Designing a nanobody against a DUF2141 protein

The starting design is a nanobody that rests mainly on its third binding loop, CDR3, against a DUF2141 domain-containing protein from Alteromonadaceae. All structures and outcomes here are computed predictions, untested by experiment.

Target sequence: MKTLNTLLQTTLLASTLIFGATTVQASELEVNFIDIERPVGQLMVAIYDSEEAYTNKTQPLKYATVEADADTVTLNFDGLADGTYALMLIHDLNSNGQMDINAMGLPQDGYGFSNNVGMYGLPPFDAASFEVREFASIDVIVRKPVNL

Starting nanobody: QVQLVESGGGLVQTGGSLRLSCAASGRTFSLYEMGWFRQAPGKEREFVSSIDLRGGSTFYANSVKGRFTISRDNAKNTVYLQMNSLKAEDTAVYYCAAAPWFPFDVRDPSWYDYWGQGTQVTVSS

The predicted pose of the binder on its target:
């Protein structure tokens, strides 16, 4: 009678520990920002975890900045659920948190999107989206400022 | 350098409609994402609606969804807010705003560099 209760309690404790360990899964994303021709300023980066959030540009899951101090800069995101994501970036050339505009009112800061799409505006989610499962690594081109 | 001027505000009864206009001066209107914000007396400025460069993507605050419609006419350098089924809670000064970057969050006023002076909307019973 007492030996069965002790075995059941031990089994329950082991099951509880297994549940606690196995239910915490955090996936990681490595992003390599490449082709940084003017390694100055900062990259401003947003990650969206749904088509709705991305398409509407609301409530990014992650927002980060990193110095654009080399031809390639790597940024790591952790604590992600497995799923489908899209990324946008702005290359803020003078690190002032404001857009550089020329005398004609045209943006001078760089842009980028995951899967290197969107040369002339926000690409659709299907084109920009990528999968993260346990670990993912993507390359994102930092496109040059808009020139006329 | 965009200048924004709102018009079309006024006094209207509950359940009524108004159409706000925001006229932009500048050669680059079509390069800006546009938003409407509002501020009631004693409250923080709040997001109402946004529209992308070409008018294909729109977003609305939950409080106005289904009642308000944002649109733009890039040939006229104008953005509109059609407000239907107005409620007392819609009473506010309405501001038009322009963002030169793609906002990471269209609801965040810090992404909008250019603002109009506002137009008063008053909804009475």
């Amino acid at each position: 009678m007492k030996t069965l209760n002790t075995l059941l309690q031990t089994t329950l404790l082991a099951s509880t520990l297994i549940f606690g360990a196995t239910t915490v899964q955090a996936s990681e994303l490595e992003v390599n920002f490449i082709d940084i021709e003017r390694p100055v300023g900062q990259l401003m980066v947003a990650i969206y975890d749904s088509e709705e959030a991305y398409t509407n540009k609301t409530q990014p899951l992650k927002y980060a900045t990193v110095e654009a101090d080399a031809d390639t800069v790597t940024l790591n995101f952790d604590g992600l659920a497995d799923g489908t994501y899209a990324l946008m970036l702005i290359h803020d050339l003078n690190s002032n948190g404001q857009m550089d505009i020329n005398a004609m009112g045209l943006p001078q800061d760089g842009y980028g999107f995951s899967n290197n799409v969107g040369m002339y505006g926000l690409p659709p989610f299907d084109a920009a989206s990528f999968e993260v499962r346990e670990f993912a690594s993507i390359d994102v081109i930092v496109r040059k400022p808009v020139n006329l | 350098q965009v200048q924004l001027v709102e018009s079309g505000g006024g006094l209207v009864q509950t359940g009524g409609s108004l159409r706000l206009s925001c006229a932009a001066s500048g050669r680059t209107f079509s390069l800006y994402e546009m938003g409407w914000f509002r501020q009631a007396p004693g409250k923080e400025r709040e997001f109402v609606s946004s529209i992308d460069l070409r008018g294909g993507s729109t977003f609305y605050a939950n409080s106005v969804k289904g009642r308000f419609t944002i649109s733009r006419d890039n040939a006229k350098n104008t953005v509109y807010l059609q407000m239907n089924s107005l409620k007392a809670e819609d009473t506010a000064v309405y501001y038009c705003a322009a963002a030169p970057w793609f906002p990471f969050d269209v609801r965040d006023p810090s992404w909008y560099d250019y603002w109009g002076q506002g137009t008063q909307v008053t909804v009475s019973s």

Numbering runs sequentially along each chain, without an antibody scheme, and residues are the binder's unless labelled as the target's. In CDR3, Phe104 lies against target strands carrying Met44, Val45, Ala46, Tyr63, Met88, Leu89 and Ile90, while Asp105 and Val106 hydrogen-bond to a neighbouring target loop. In CDR1, Tyr32 bonds to the backbone of target Gly105, and Glu33 forms a salt bridge with target Lys57.

Q: What comes of Phe59 to Tyr, Pro100 to Val and Ser110 to Lys?

A: Predicted affinity increases, and all three mutations are kept. Position 100 trades target Met99 for target Ile101, and Lys110 makes new hydrogen bonds with target Gly97 and Gln98, plausibly thanks to its longer reach. Tyr59 keeps the old ring's contacts.

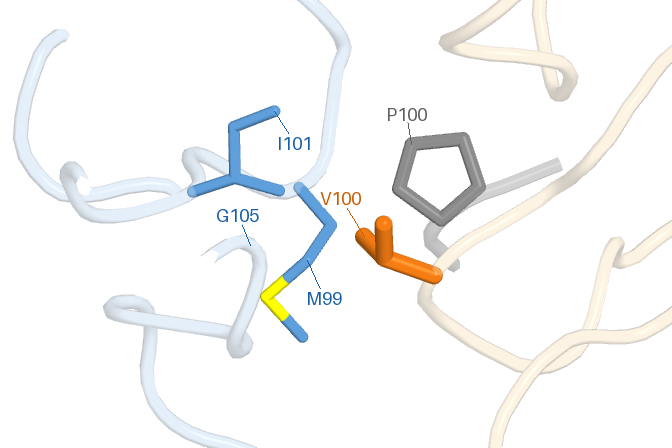
Pro100 to Val, with the old side chain gray, the new one orange, and target Met99, Ile101 and Gly105 blue. Throughout, dashed lines are the polar contacts of just the one model drawn; the description keeps to bonds found in a majority of the models.

Q: How do Ser57 to Thr and Arg107 to Met fare?

A: The mutant ranks better and becomes the best design so far. Thr57, with its extra methyl group, leans on target Thr55 where serine made a hydrogen bond. Met107 touches target Gln59 as arginine did, and Val100 picks up target Met99. Neither mutation can be credited alone.

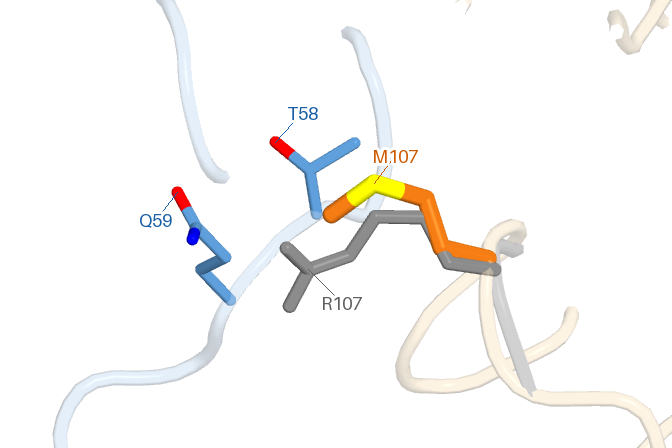
Arg107 to Met beside target Thr58 and Gln59.

Q: What about Thr28 to Leu with Glu33 to Gln?

A: The predicted loss is large. Neutral Gln33 cannot keep the salt bridge to target Lys57, a likely cost. However, position 28 also moves from target Leu106 to target Gly105, and Tyr32 loses its hydrogen bond there.

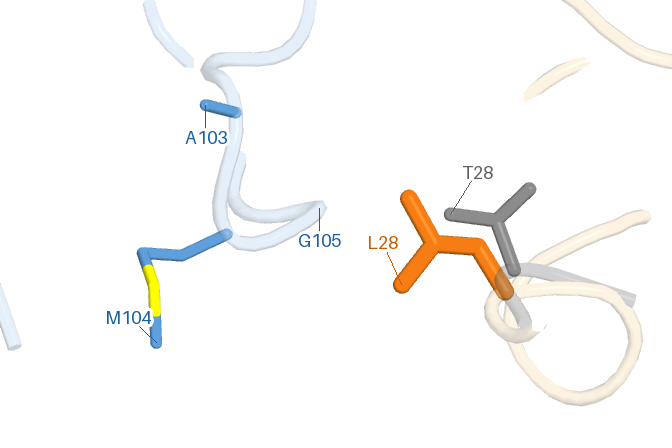
Thr28 to Leu near target Met104 and Gly105, with the old binder overlaid on the new pose.

Q: What follows from Thr57 to Ser and Trp111 to Gln?

A: Predicted affinity decreases sharply. Trp111 covered target Met44 and Tyr63, whereas neither new residue holds a lasting contact. Since earlier designs carried Ser57, the missing indole ring is the likelier cause.

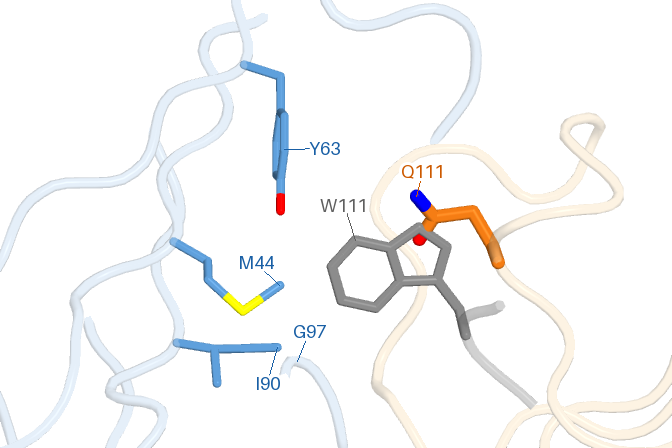
Trp111 to Gln with target Met44, Tyr63 and Ile90.

Q: How do Thr28 to Ser, Leu31 to Phe, Val100 to Arg and Asp113 to His combine?

A: They give a predicted loss. Phe31 finds new packing and His113 bonds to target Gln98, but Ser28 lets go of target Leu106. Arg100 only grazes target Met99 and Ile101, where valine sat snugly, suggesting that charge suits this greasy patch poorly.

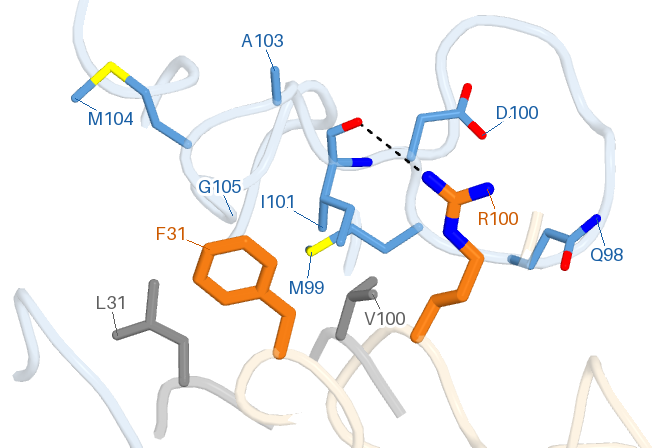
Val100 to Arg and Leu31 to Phe near target Met99, Ile101 and Met104.

Q: What happens with Tyr32 to Val, Thr57 to Ile, Phe102 to Leu and Pro103 to Asn?

A: This mutant ranks worse. Val32 has no hydroxyl to bond with target Gly105, and Ile57 and Asn103 make only glancing contacts. Leu102 settles on target Met88 and Ile90, leaving the ring's former partners. The cost may be shared.

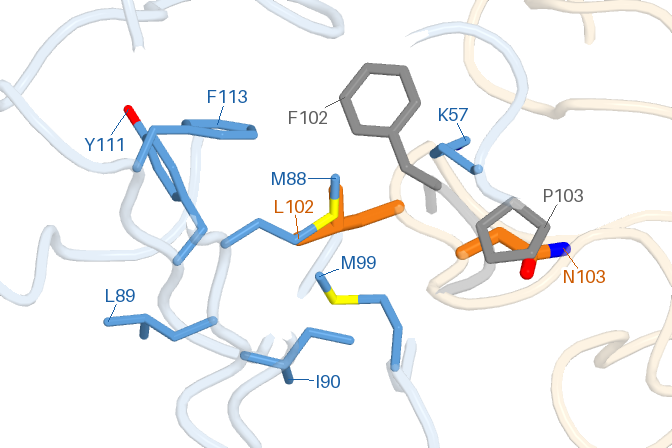
Phe102 to Leu and Pro103 to Asn near target Lys57, Met88 and Ile90.

Q: And Asp105 to Glu, Val106 to His and Tyr114 to Ala?

A: A large predicted loss results, with no reliable placement of the binder. Asp105 and Val106 had gripped the target loop from Lys57 to Pro60, and Tyr114 touched target Ile101. Larger side chains may fit that loop badly.

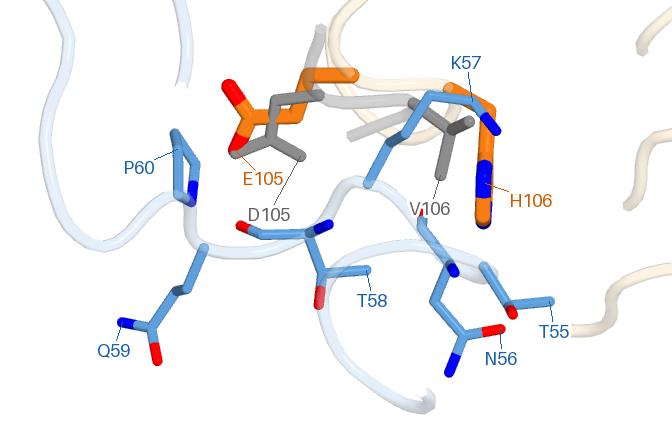
Asp105 to Glu and Val106 to His along target Thr55 to Pro60.

Q: What do Leu31 to Phe, Phe102 to Leu, Pro103 to Ala and Asp113 to Asn bring?

A: They bring a predicted gain, and all four join the best design so far. Where leucine hardly reached, Phe31 spreads across target Leu106, Pro107 and Tyr120, and Ser30 and Leu53 also engage that tyrosine. Leu102 adds target Met88, and the Ala103 backbone bonds to target Lys57. Phe31 and Leu102 each appeared in a losing mutant, so context seems to matter.

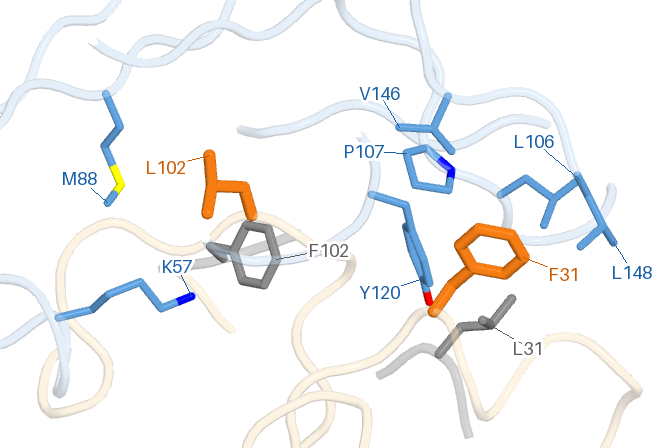
Phe102 to Leu and Leu31 to Phe with target Met88, Leu106, Pro107 and Tyr120.

Q: Where do Tyr59 to Leu, Ala103 to Trp and Phe104 to Gly lead?

A: The mutant ranks far worse, and its position is uncertain. Glycine removes the ring that covered the target's hydrophobic strands, probably a major cost, though bulky Trp103 could also interfere.

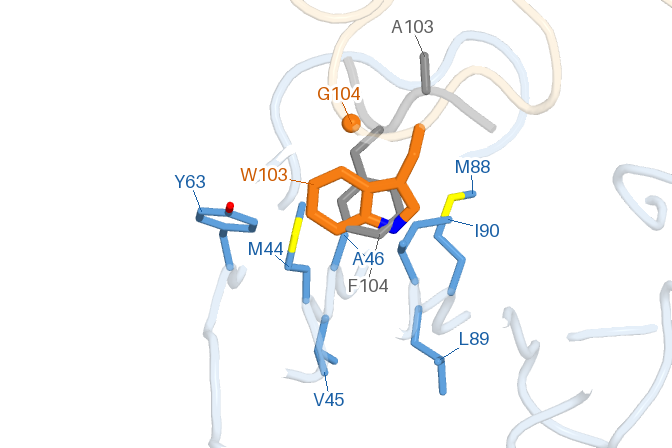
Phe104 to Gly and Ala103 to Trp near target Met44, Tyr63 and Ile90.

Q: What is the effect of Phe104 to Tyr with Lys110 to Leu?

A: Predicted affinity decreases steeply. The contacts explain little: Tyr104 keeps the packing and adds hydrogen bonds to the backbone of target Met44 and Ile90, while position 110 stays marginal. Burying a hydroxyl may be costly, and contacts with target Phe113 and Tyr120 lapse elsewhere.

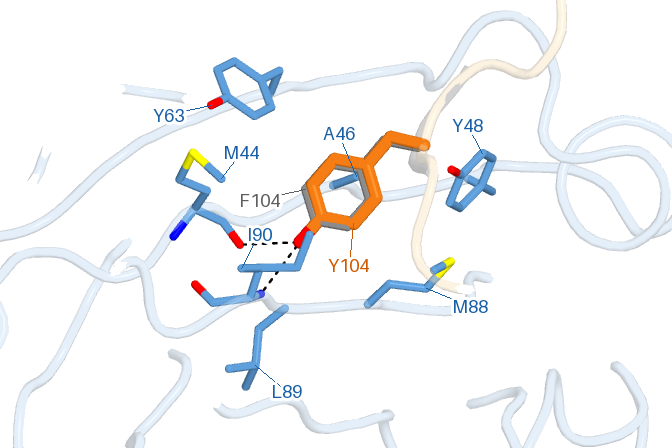
Phe104 to Tyr among target Met44, Ala46, Met88 and Ile90.

Q: How about Trp101 to His, Phe104 to Gln, Asp105 to Gln and Lys110 to Met?

A: There is a large predicted loss, and no dependable binding arrangement emerges. Trp101 had lain against target Tyr111, Phe113, Gly121 and Val146. Making both it and Phe104 more polar probably strips away much of the hydrophobic contact.

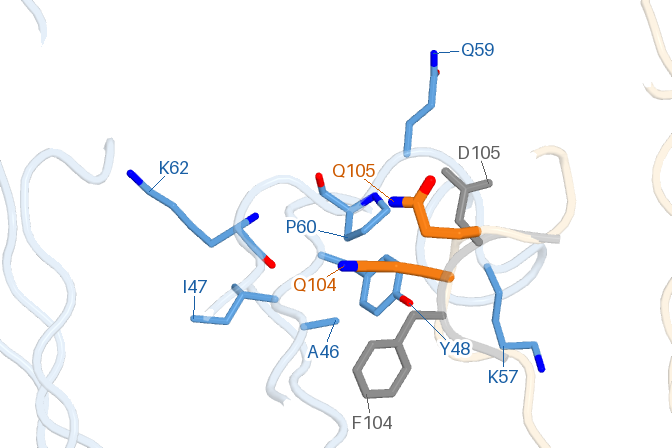
Phe104 to Gln and Asp105 to Gln, overlaid on the earlier pose, near target Tyr48, Gln59 and Pro60.

Q: What results from Thr28 to Lys, Thr57 to Val and Ala103 to Gly?

A: The combination ranks far worse. Lys28 only brushes the target loop where threonine nestled. Val57 and Gly103 preserve the old contacts, but Trp101 and Leu102 change some partners, perhaps because glycine loosens CDR3.

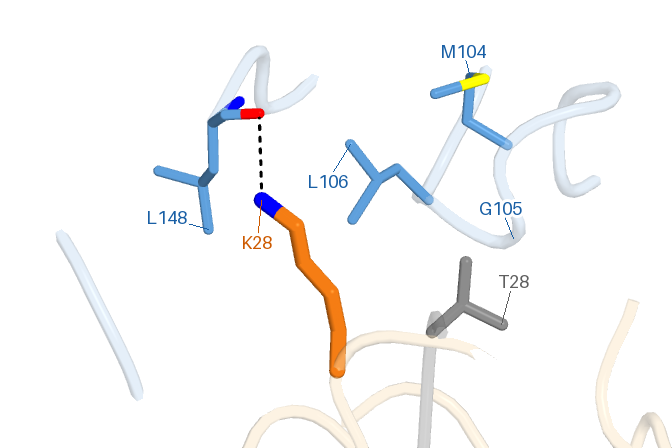
Thr28 to Lys near target Gly105, Leu106 and Leu148.

Q: How do Ser30 to Val, Phe31 to Tyr, Leu102 to Tyr and Tyr114 to Ser fare?

A: Predicted affinity decreases. Positions 30 and 31 both release target Tyr120, and the small Ser114 loses target Ile101. Tyr102 gains a hydrogen bond to the backbone of target Leu89, apparently too little to compensate.

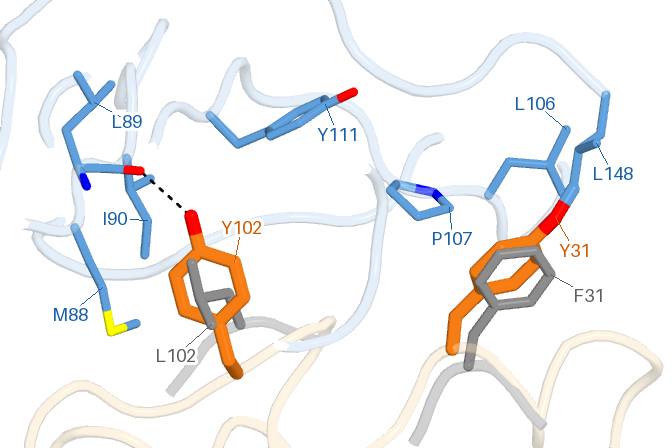
Leu102 to Tyr and Phe31 to Tyr with target Met88, Leu89, Leu106 and Pro107.

Q: What about Tyr59 to Trp with Phe104 to Tyr?

A: The pair gives a large predicted loss, with a pose too doubtful to read new contacts from. Tyr104 again accompanies a steep drop, hinting that the target strands prefer a plain ring, although Trp59 might crowd target Asn56 and Thr58.

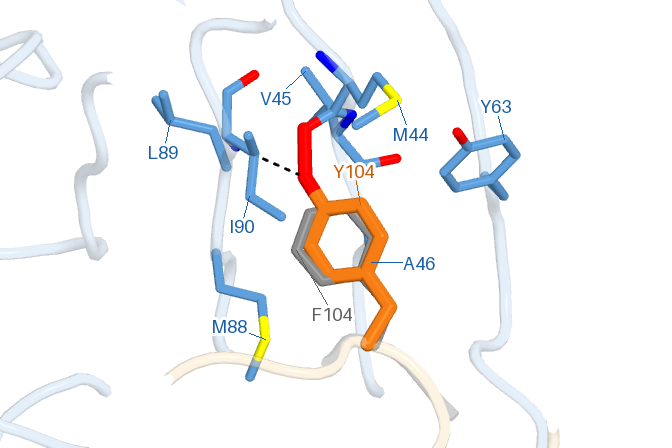
Phe104 to Tyr beside target Met44, Tyr63 and Ile90.

Q: What comes of Arg54 to Phe, Tyr59 to Phe, Leu102 to Asn and Met107 to Ser?

A: Together they rank far worse. Polar Asn102 gives up target Lys57, Met88 and Phe113 for target Ile90, and Ser107 falls short of target Thr58 and Gln59. Positions 30, 31, 53 and 54 all lose target Tyr120, which probably adds to the cost.

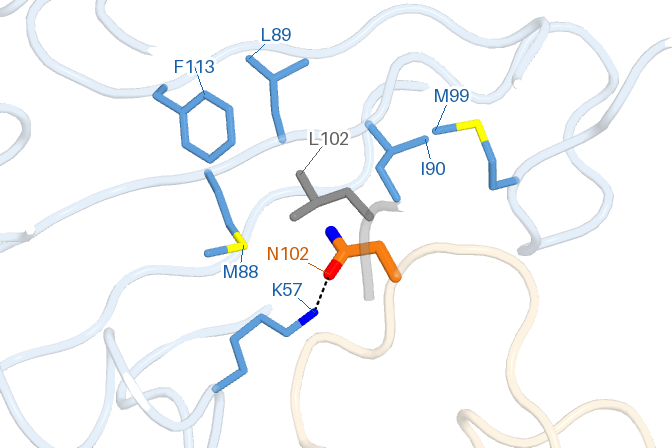
Leu102 to Asn among target Lys57, Met88, Ile90 and Phe113.

Q: And Phe31 to Leu, Tyr59 to Phe, Val100 to Pro and Trp101 to Pro?

A: Predicted affinity decreases greatly. The binder shifts, and Pro101 merely skims target Met99 and Ile101, abandoning the tryptophan's aromatic partners. The other mutations restore starting residues, so Pro101 is the main suspect, though undoing earlier changes may contribute.

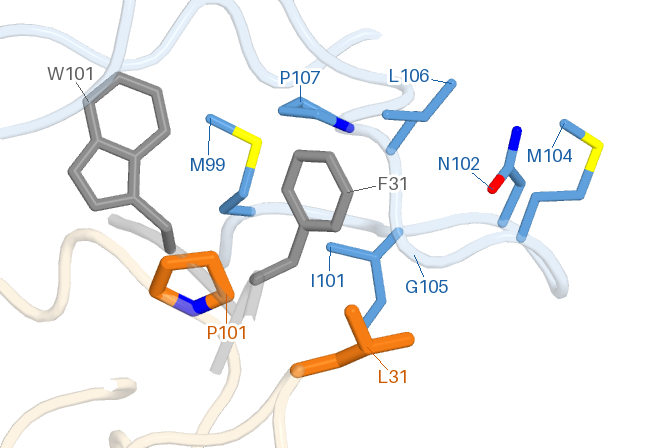
Trp101 to Pro and Phe31 to Leu near target Met99, Ile101 and Gly105.

Q: What happens with Leu102 to Asp, Phe104 to Leu and Asp105 to Asn?

A: The result is a large predicted loss. The smaller Leu104 misses target Val45, Tyr63 and Leu89, and Asp102 loses leucine's packing, as might be expected of a charge beside nonpolar residues. Asn105 retains the hydrogen bond to target Gln59.

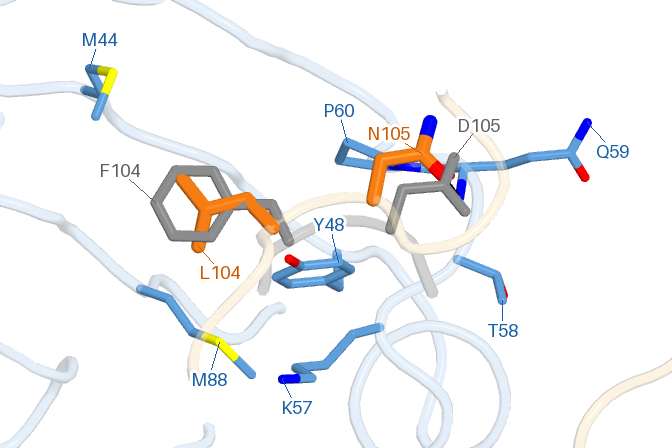
Phe104 to Leu and Asp105 to Asn with target Met44, Tyr48, Gln59 and Pro60.

Q: What follows from Leu53 to Ile, Tyr59 to Asn, Val100 to Trp and Lys110 to Met?

A: The mutant ranks worse. Asn59 gains hydrogen bonds to target Asn56, but Ile53 loses target Tyr120. Trp100 covers target Leu106 and Pro107 while Phe31 leaves them, so the two rings may compete for one surface.

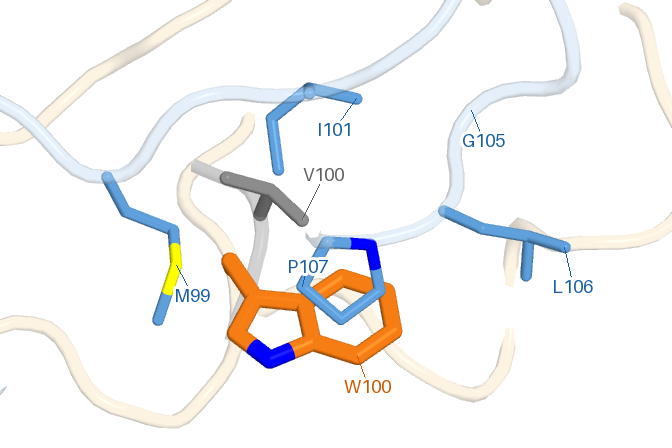
Val100 to Trp with target Met99, Ile101, Leu106 and Pro107.

The best design overall is the eighth mutant, which inherits the mutations of the first two and ranks far better than the start, with a confidently predicted interface.

Final nanobody: QVQLVESGGGLVQTGGSLRLSCAASGRTFSFYEMGWFRQAPGKEREFVSSIDLRGGTTYYANSVKGRFTISRDNAKNTVYLQMNSLKAEDTAVYYCAAAVWLAFDVMDPKWYNYWGQGTQVTVSS

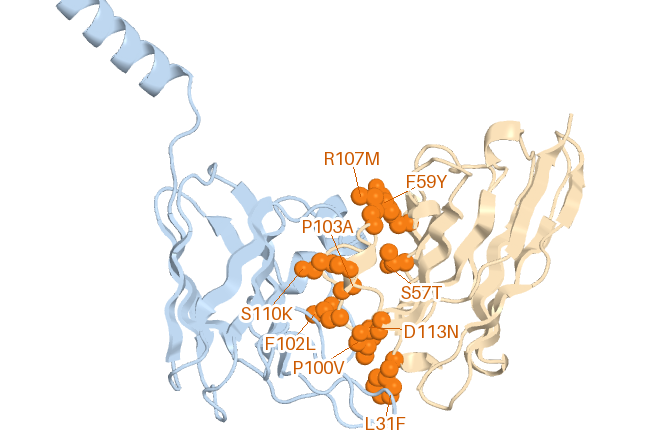
The final complex, with the target pale blue, the binder pale orange and side chains that differ from the start as orange spheres.

For this target, the predictions favor a hydrophobic CDR3 core: Phe104 on the strands around target Met44 and Ile90, Trp111 alongside, and Trp101 and Leu102 by target Phe113. Around it they favor a compact nonpolar Val100, an acidic Glu33 facing target Lys57, hydrogen bonds from Tyr32, Asp105 and the Val106 backbone, and Phe31 and Leu53 against target Tyr120.

Because mutations always came in groups, these preferences are inferences. The predictions argue against shrinking the core rings, adding a hydroxyl at 104, placing charge at 100 or 102, and giving up established packing for extra hydrogen bonds.